Engineer: The starting design is an 83-residue minibinder against a DUF4351 domain-containing protein from Planctomycetia.

Target sequence: MLESPLIDELVMEKYGDLLTEKTRQAACETAQRAIRTVLETRFGEVPRDLVEEIESVELDDQLQTLTRTAAACPDLDAFRRAVARS

Starting binder: SNSDDEIVRIEFEAFIREIEEALEEVRESGGSENLLAALEEMKETAEDFLKLDGDAEELMEFLEFLRTNFEALLEAIRRKEEQ

In silico complex, binder last:
């Protein structure tokens, strides 16, 4: 088994990148569930087609904007329009 | 740095405690199973992030993202209770 500083350094860098990507994915999935739950809490059952649209949004500024919209929108139609524009 | 890592730990632990308090309040008020599941998942996500040996700046960005989601859940609860 090779035990060299260079190999150890490459392994640590690779695992760091993988952990970051897994973390971003977890944050994305958590946000998508939070958005759905906010809408369910405010308006009742959320249609499956809208759930699927929410689940297609990736982690970025748009997802944060949609989180705030879910909390503030007057109805589900307003939220649907916000998702369609993102 | 070691001080950045300690700040991250303090902030995540404080956030986890905020979620635990919200869970307790929702349970006492008889809140929905979906709301409890969302808060439990958020707590688990925050706990998983705390276990990571990651970059402090990136972890703080994820924390701020989770906090936005948490505040939206709390606002939804407040609005429903006012109706």
């Amino acid at each position: 088994m090779l035990e060299s500083p260079l190999i150890d350094e490459l392994v640590m860098e690779k695992y760091g990148d993988l952990l970051t990507e897994k973390t971003r994915q977890a944050a994305c999935e958590t946000a998508q569930r939070a958005i759905r739950t906010v809408l369910e809490t405010r308006f009742g059952e959320v249609p499956r087609d809208l759930v699927e649209e929410i689940e297609s949004v990736e982690l970025d500024d748009q997802l944060q904007t949609l989180t705030r919209t879910a909390a503030a929108c007057p109805d589900l139609d307003a939220f649907r329009r916000a998702v369609a524009r993102s | 740095s070691n001080s950045d890592d300690e700040i991250v730990r303090i902030e995540f632990e404080a956030f986890i405690r905020e979620i635990e308090e919200a869970l307790e309040e929702v349970r006492e008020s008889g809140g929905s199973e979906n709301l409890l599941a969302a808060l439990e998942e958020m707590k688990e996500t925050a706990e998983d992030f705390l276990k990571l040996d990651g970059d402090a700046e990136e972890l703080m960005e994820f924390l701020e993202f989770l906090r936005t989601n948490f505040e939206a859940l709390l606002e939804a609860i407040r609005r429903k209770e006012e109706q």

How does it sit?

Analyst: Its second and third helices lie against a helical face of the target. Binder F49, F62 and F65 gather around target A27, while L73 and A76 cover the patch around target V38. Binder N34, T45, T68 and N69 make hydrogen bonds, and E41 forms a salt bridge with target R33. All structures and binding effects here are computed predictions, not measurements.

Engineer: Is the interaction likely to be reinforced by N34A in the first trial?

Analyst: No, it is likely undermined. N34, on helix 2, hydrogen-bonds to target E40. Alanine has no side-chain donor and only grazes target T37 and E40, so the missing bond probably explains the loss.

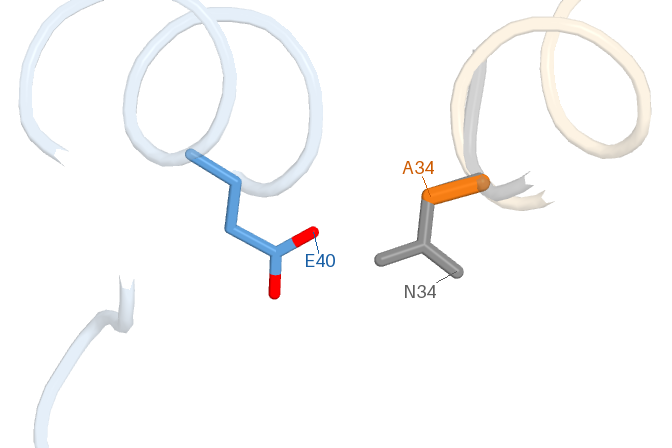
N34A beside target E40, with the old side chain in gray, the new one in orange and target residues in blue. Each close-up shows one of several predicted models, with close polar atoms joined by dashes; the description keeps to bonds found in a majority of the models.

Engineer: Do E58D and I77A together sacrifice binding strength?

Analyst: Yes, predicted strength drops. On helix 3, position 58 only brushes target T20, and position 77 target T41, before and after. Elsewhere, binder A38 loses its packing on target R33, and binder R79 on target R42. Shorter side chains may let the helices shift, but neither edit can be singled out.

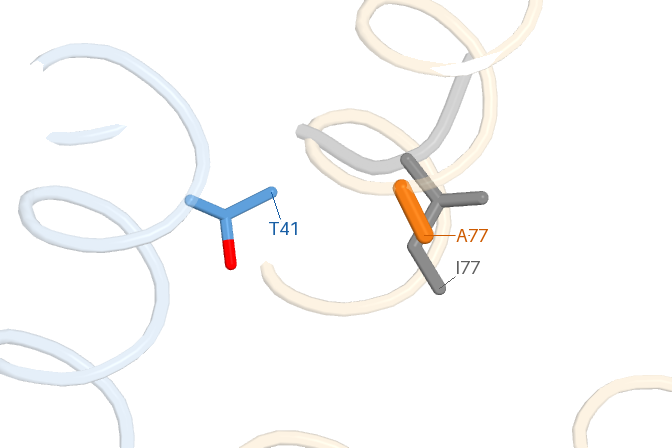
I77A near target T41.

Engineer: Is binding preserved, improved or reduced following L66N?

Analyst: Sharply reduced, in the prediction. Binder L66 rests against target T30 in the middle of the interface, and the asparagine variant has no reliable placement. A polar amide is probably a poor substitute for leucine in such a sheltered spot.

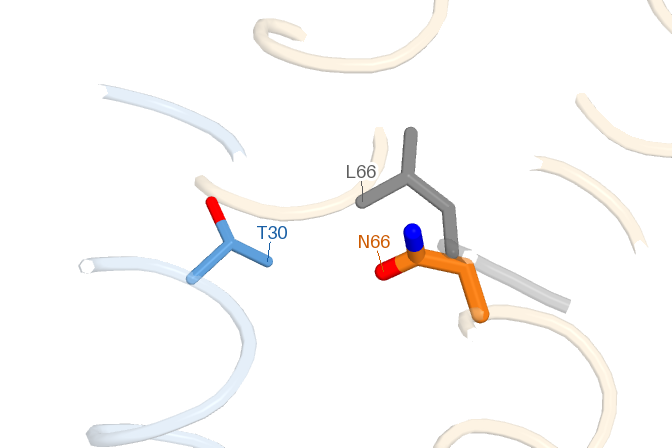
L66N beside target T30.

Engineer: What's the binding outcome of A72E?

Analyst: A large predicted reduction. Binder A72 lightly touches target V38, T67 and A71, and with glutamate there is no dependable model of the complex. I suspect the gap is too tight and too nonpolar for a long, charged side chain.

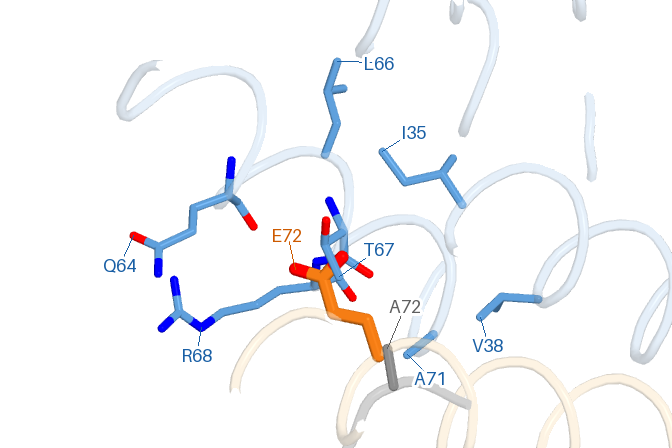
A72E laid onto the earlier design's pose, among target residues including V38, T67 and A71.

Engineer: Should I worry about T45A?

Analyst: Yes, binding is predicted to worsen greatly. Binder T45 sits against target A26 and hydrogen-bonds to target T30. Alanine lacks both the hydroxyl and the branching methyl, and the variant's position becomes uncertain. Threonine's mix of polar and nonpolar contact seems to suit this site.

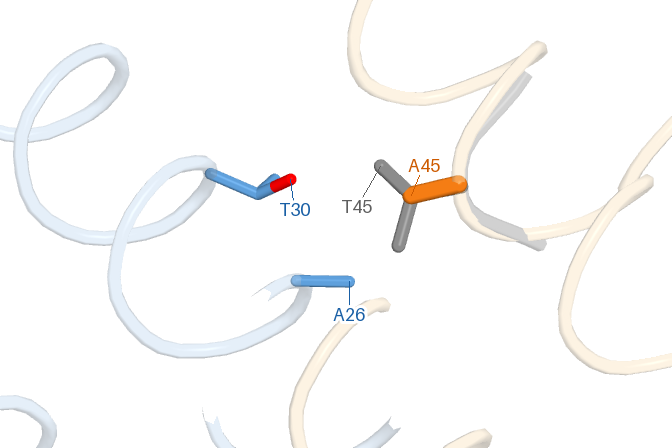
T45A with target A26 and T30.

Engineer: Does combining F62L and A76L strengthen binding?

Analyst: No, predicted binding gets much weaker. Binder F62 covers target T23, R24 and A27, while A76 nestles against target V38, T41 and R42. The variant yields no trustworthy arrangement. Leucine might crowd the space at 76 or fit poorly at 62, and this trial cannot separate those possibilities.

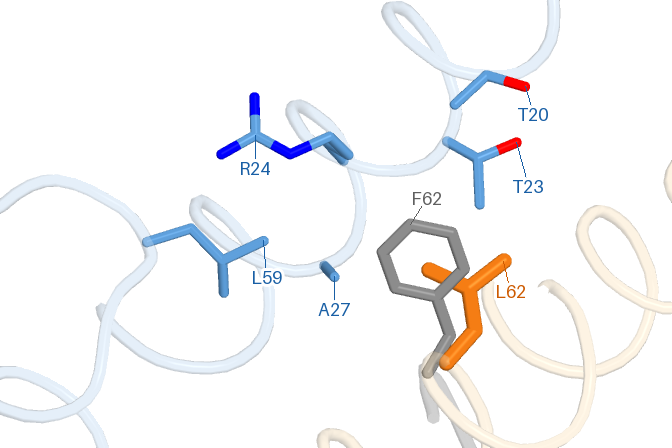
F62L laid onto the earlier design's pose, near target T23, R24 and A27.

Engineer: Is the interaction likely to be reinforced by A72P?

Analyst: No, it is likely badly undermined. Alanine's light contact with target V38, T67 and A71 gives way to a complex that cannot be modelled with confidence. Proline lacks the backbone NH a helix needs, so it may distort helix 3 where it passes close to the target.

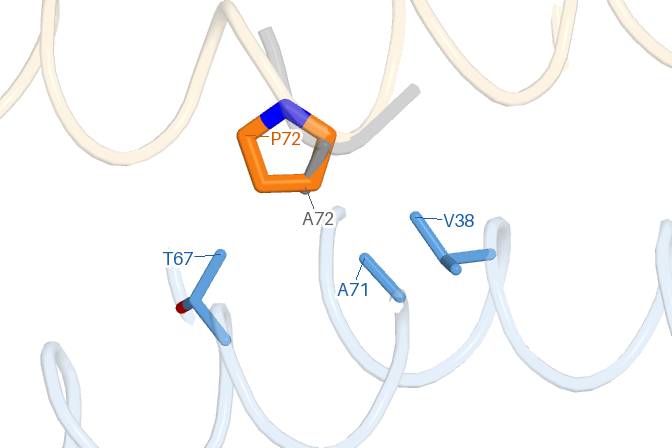
A72P with target V38, T67 and A71.

Engineer: Does E41Y sacrifice binding strength?

Analyst: Yes, a great deal of it, as modelled. Binder E41 lies along target R33 and pairs with its positive charge. Tyrosine is neutral and bulky, and the variant finds no convincing fit. The lost salt bridge is a plausible cause, though the ring may also get in the way. The starting design remains the running best.

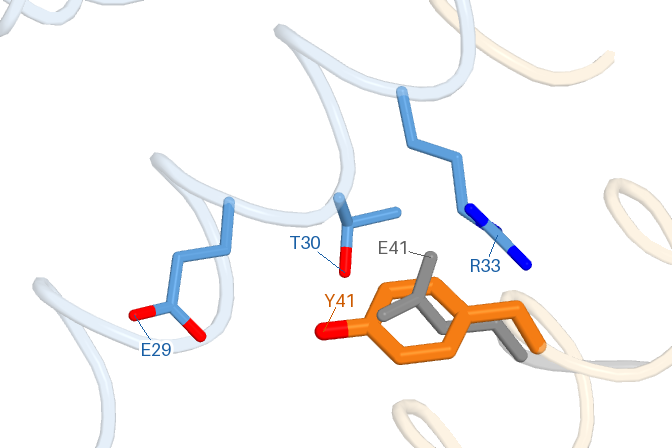
E41Y near target E29, T30 and R33.

Engineer: Is binding preserved, improved or reduced following F65M with R79Q?

Analyst: Improved, the prediction says. Binder R79 puts a positive charge next to target R42. Neutral glutamine instead hydrogen-bonds to R42 and to the backbone of target A71. Binder F65 contacts target A27, A31, L59, L63 and Q64, whereas methionine keeps just A27 and L63, and binder T68 stops packing on Q64.

Trading repulsion for hydrogen bonds is an appealing explanation, but the edits come together, so neither gets sole credit. Both are carried forward in the new running best.

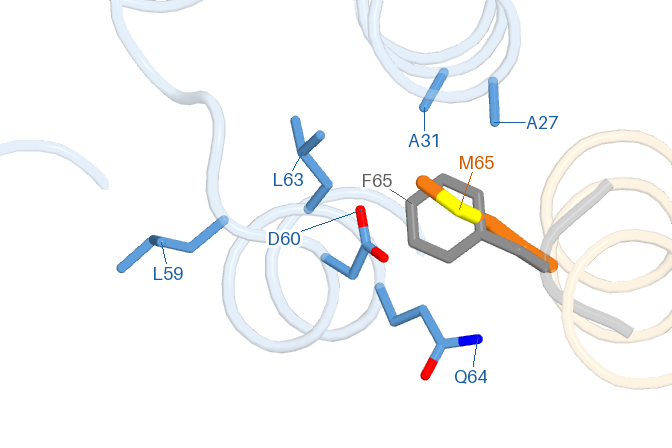
F65M among target A27, A31, L59, D60, L63 and Q64.

Engineer: What's the binding outcome of K80L?

Analyst: A steep predicted reduction. In the running best, K80, near the end of helix 3, only skims target T41. Leucine makes fuller contact with that threonine, so the contacts don't explain the decline.

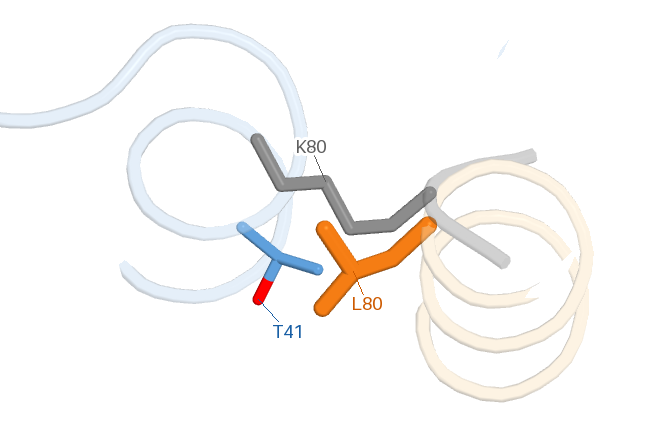
K80L beside target T41.

Engineer: Is I77V a cause for concern?

Analyst: No, the prediction suggests it leaves binding alone. Both branched side chains just graze target T41. Binder E58 gains a salt bridge to target R24 while Q79 loses its bond to the target A71 backbone, changes that may offset each other. The edit is not kept.

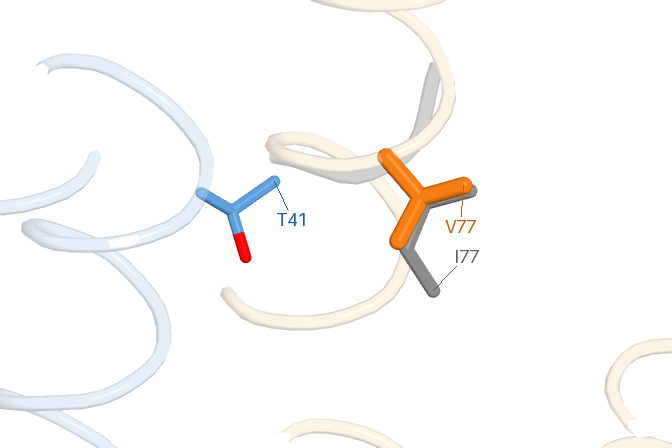
I77V near target T41.

Engineer: Does A37K strengthen binding?

Analyst: No, computed binding gets weaker. Position 37, on helix 2, makes only glancing contact with target R33 either way. Lysine may be unwelcome near another positive charge, although the contacts show no direct repulsion.

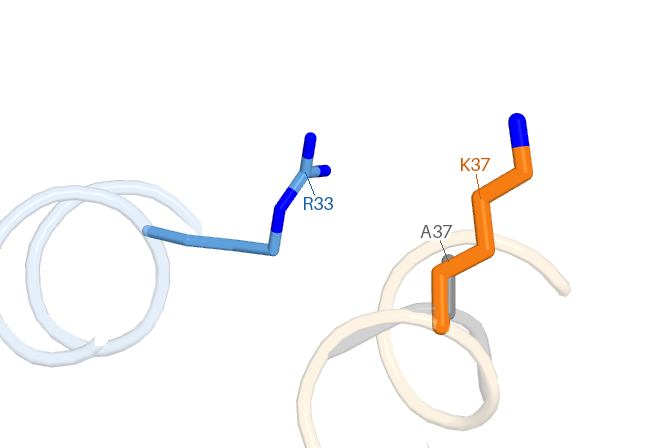
A37K near target R33.

Engineer: Is the interaction likely to be reinforced by F62R?

Analyst: Yes, it is likely reinforced substantially. Phenylalanine lies over target T23, R24 and A27. Arginine gives up T23 and A27, still leans on R24, and reaches target D60 to form a salt bridge. With charged target residues on both sides, this site seems to reward a charge pair more than an aromatic ring. F62R joins F65M and R79Q in the running best.

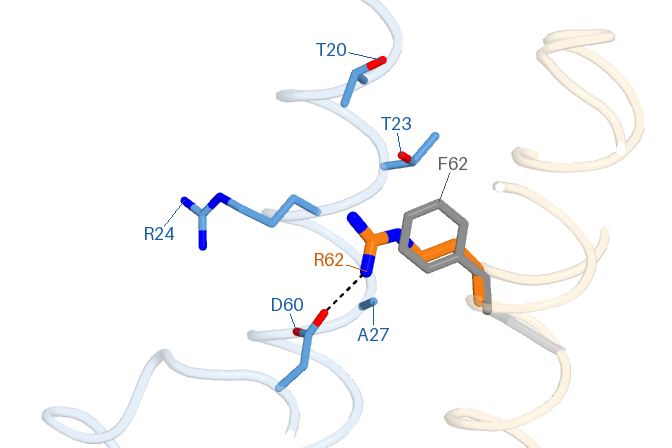
F62R among target T20, T23, R24, A27 and D60.

Engineer: Does N2S sacrifice binding strength?

Analyst: No, predicted strength is preserved. At the start of binder helix 1, neither residue makes lasting contact with the target. The running best keeps its asparagine.

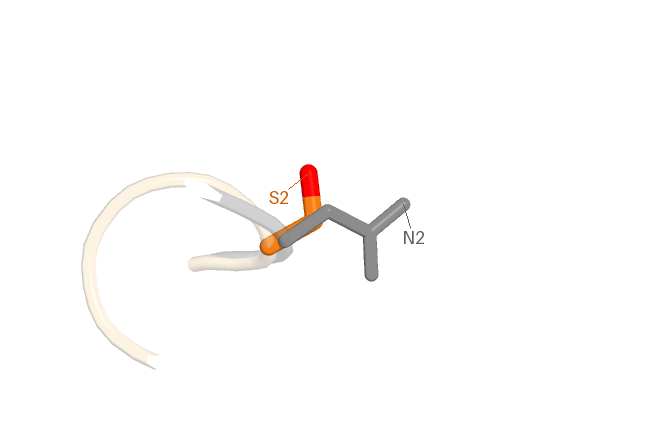
N2S, with no target residue close enough to be drawn.

Engineer: Is binding preserved, improved or reduced following K80A?

Analyst: Preserved, as modelled. Alanine skims target T41 much as lysine does. The positive charge appears dispensable, which suggests that K80L suffers from something about leucine itself. Binder K80 stays.

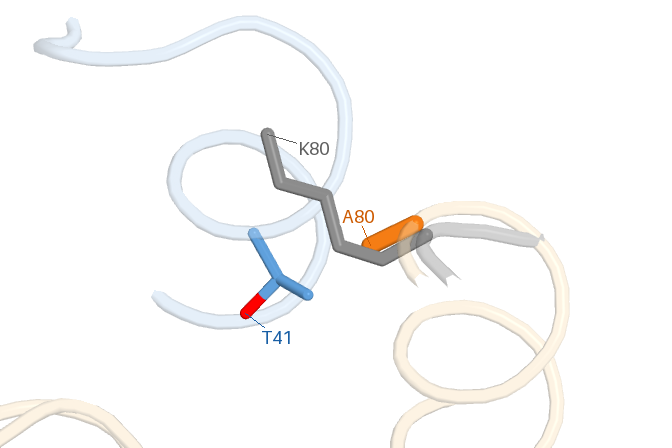
K80A near target T41.

Engineer: What's the binding outcome of R62E with N69D?

Analyst: A large predicted reduction. At binder 62, glutamate swaps the salt bridge to target D60 for one to target R24, but brings its negative charge close to D60. At 69, aspartate keeps asparagine's packing on target A31 and A34 and its hydrogen bond to target T67, yet places a charge against nonpolar surface. Helix 2 contacts also shuffle, and binder L73 loses target A34. Either new charge could be costly.

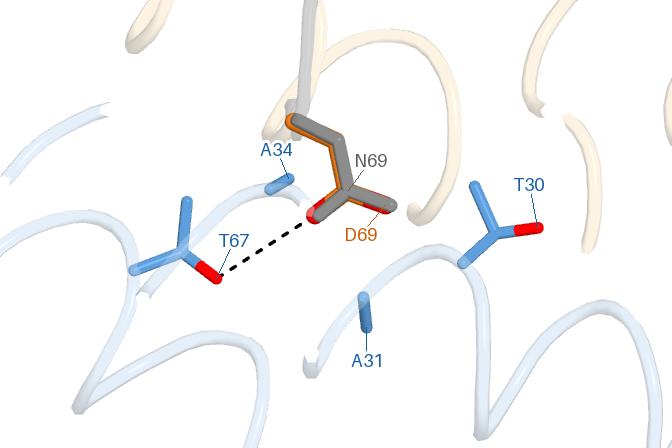
N69D among target T30, A31, A34 and T67.

Engineer: Should I worry about R62D?

Analyst: No, binding is expected to stay about level. Aspartate also trades target D60 for a salt bridge to target R24, but the shorter side chain avoids a close approach to D60. Nearby packing rearranges, with binder T45 moving from target A26 to A27 and binder L66 leaving target T30.

So position 62 seems able to use either charged partner. That casts some suspicion on N69D in the previous trial, without clearing glutamate. The running best retains R62.

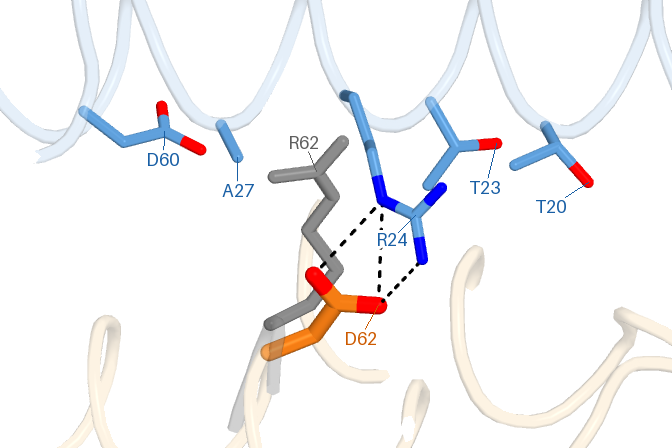
R62D among target T20, T23, R24, A27 and D60.

Engineer: Does A76I strengthen binding?

Analyst: No, predicted binding gets far weaker. Isoleucine touches the same target residues as alanine, V38, T41 and R42. However, binder L73 loses target A34 and V38, and Q79 loses its hydrogen bond to R42. The added bulk probably props helix 3 away from the target, which would also fit the earlier result with A76L in a pair.

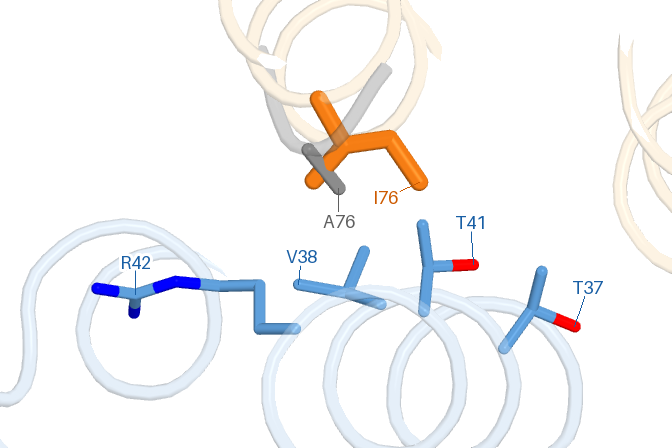
A76I against target T37, V38, T41 and R42.

Engineer: Which design comes out best overall?

Analyst: The one carrying F62R, F65M and R79Q, which is predicted to bind far better than the start and has a confidently modelled interface. In it, binder M65 settles against target D60.

Final binder: SNSDDEIVRIEFEAFIREIEEALEEVRESGGSENLLAALEEMKETAEDFLKLDGDAEELMERLEMLRTNFEALLEAIRQKEEQ

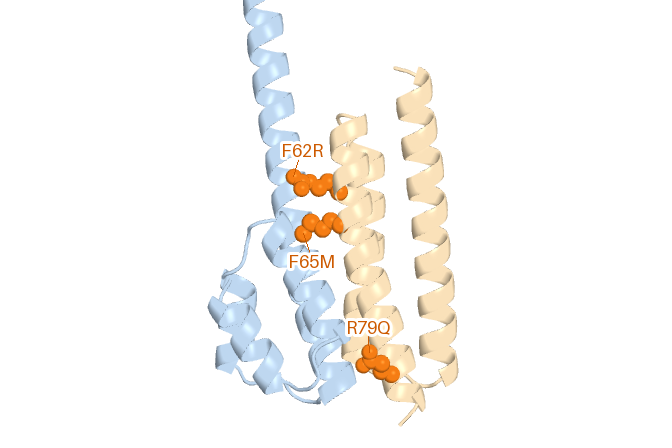
The final complex, with the target in pale blue, the binder in pale orange and the side chains that differ from the start as orange spheres.

Engineer: What does this target want from a binder?

Analyst: On helix 2, the predictions favor polar side chains matched to their partners: N34 for target E40, E41 for target R33, and T45 for target T30. On helix 3, they favor hydrophobic L66 in the center and small alanines at 72 and 76, where the helix runs close to target V38. Binder L73 and N69 also hold central contacts, though neither is tested alone.

At binder 62, they favor a side chain that makes a salt bridge, either arginine to target D60 or, about equally, aspartate to target R24. Methionine at 65 and glutamine at 79 are favored as a pair, with the neutral amide facing target R42.

They argue against extra bulk at 76, glutamate or proline at 72, asparagine at 66, lysine at 37, leucine at 80, and combining acids at 62 and 69 or shortening 58 and 77 together. Overall, the predictions favor a close fit between the helices, with polar and charged groups placed where the target offers a complementary partner.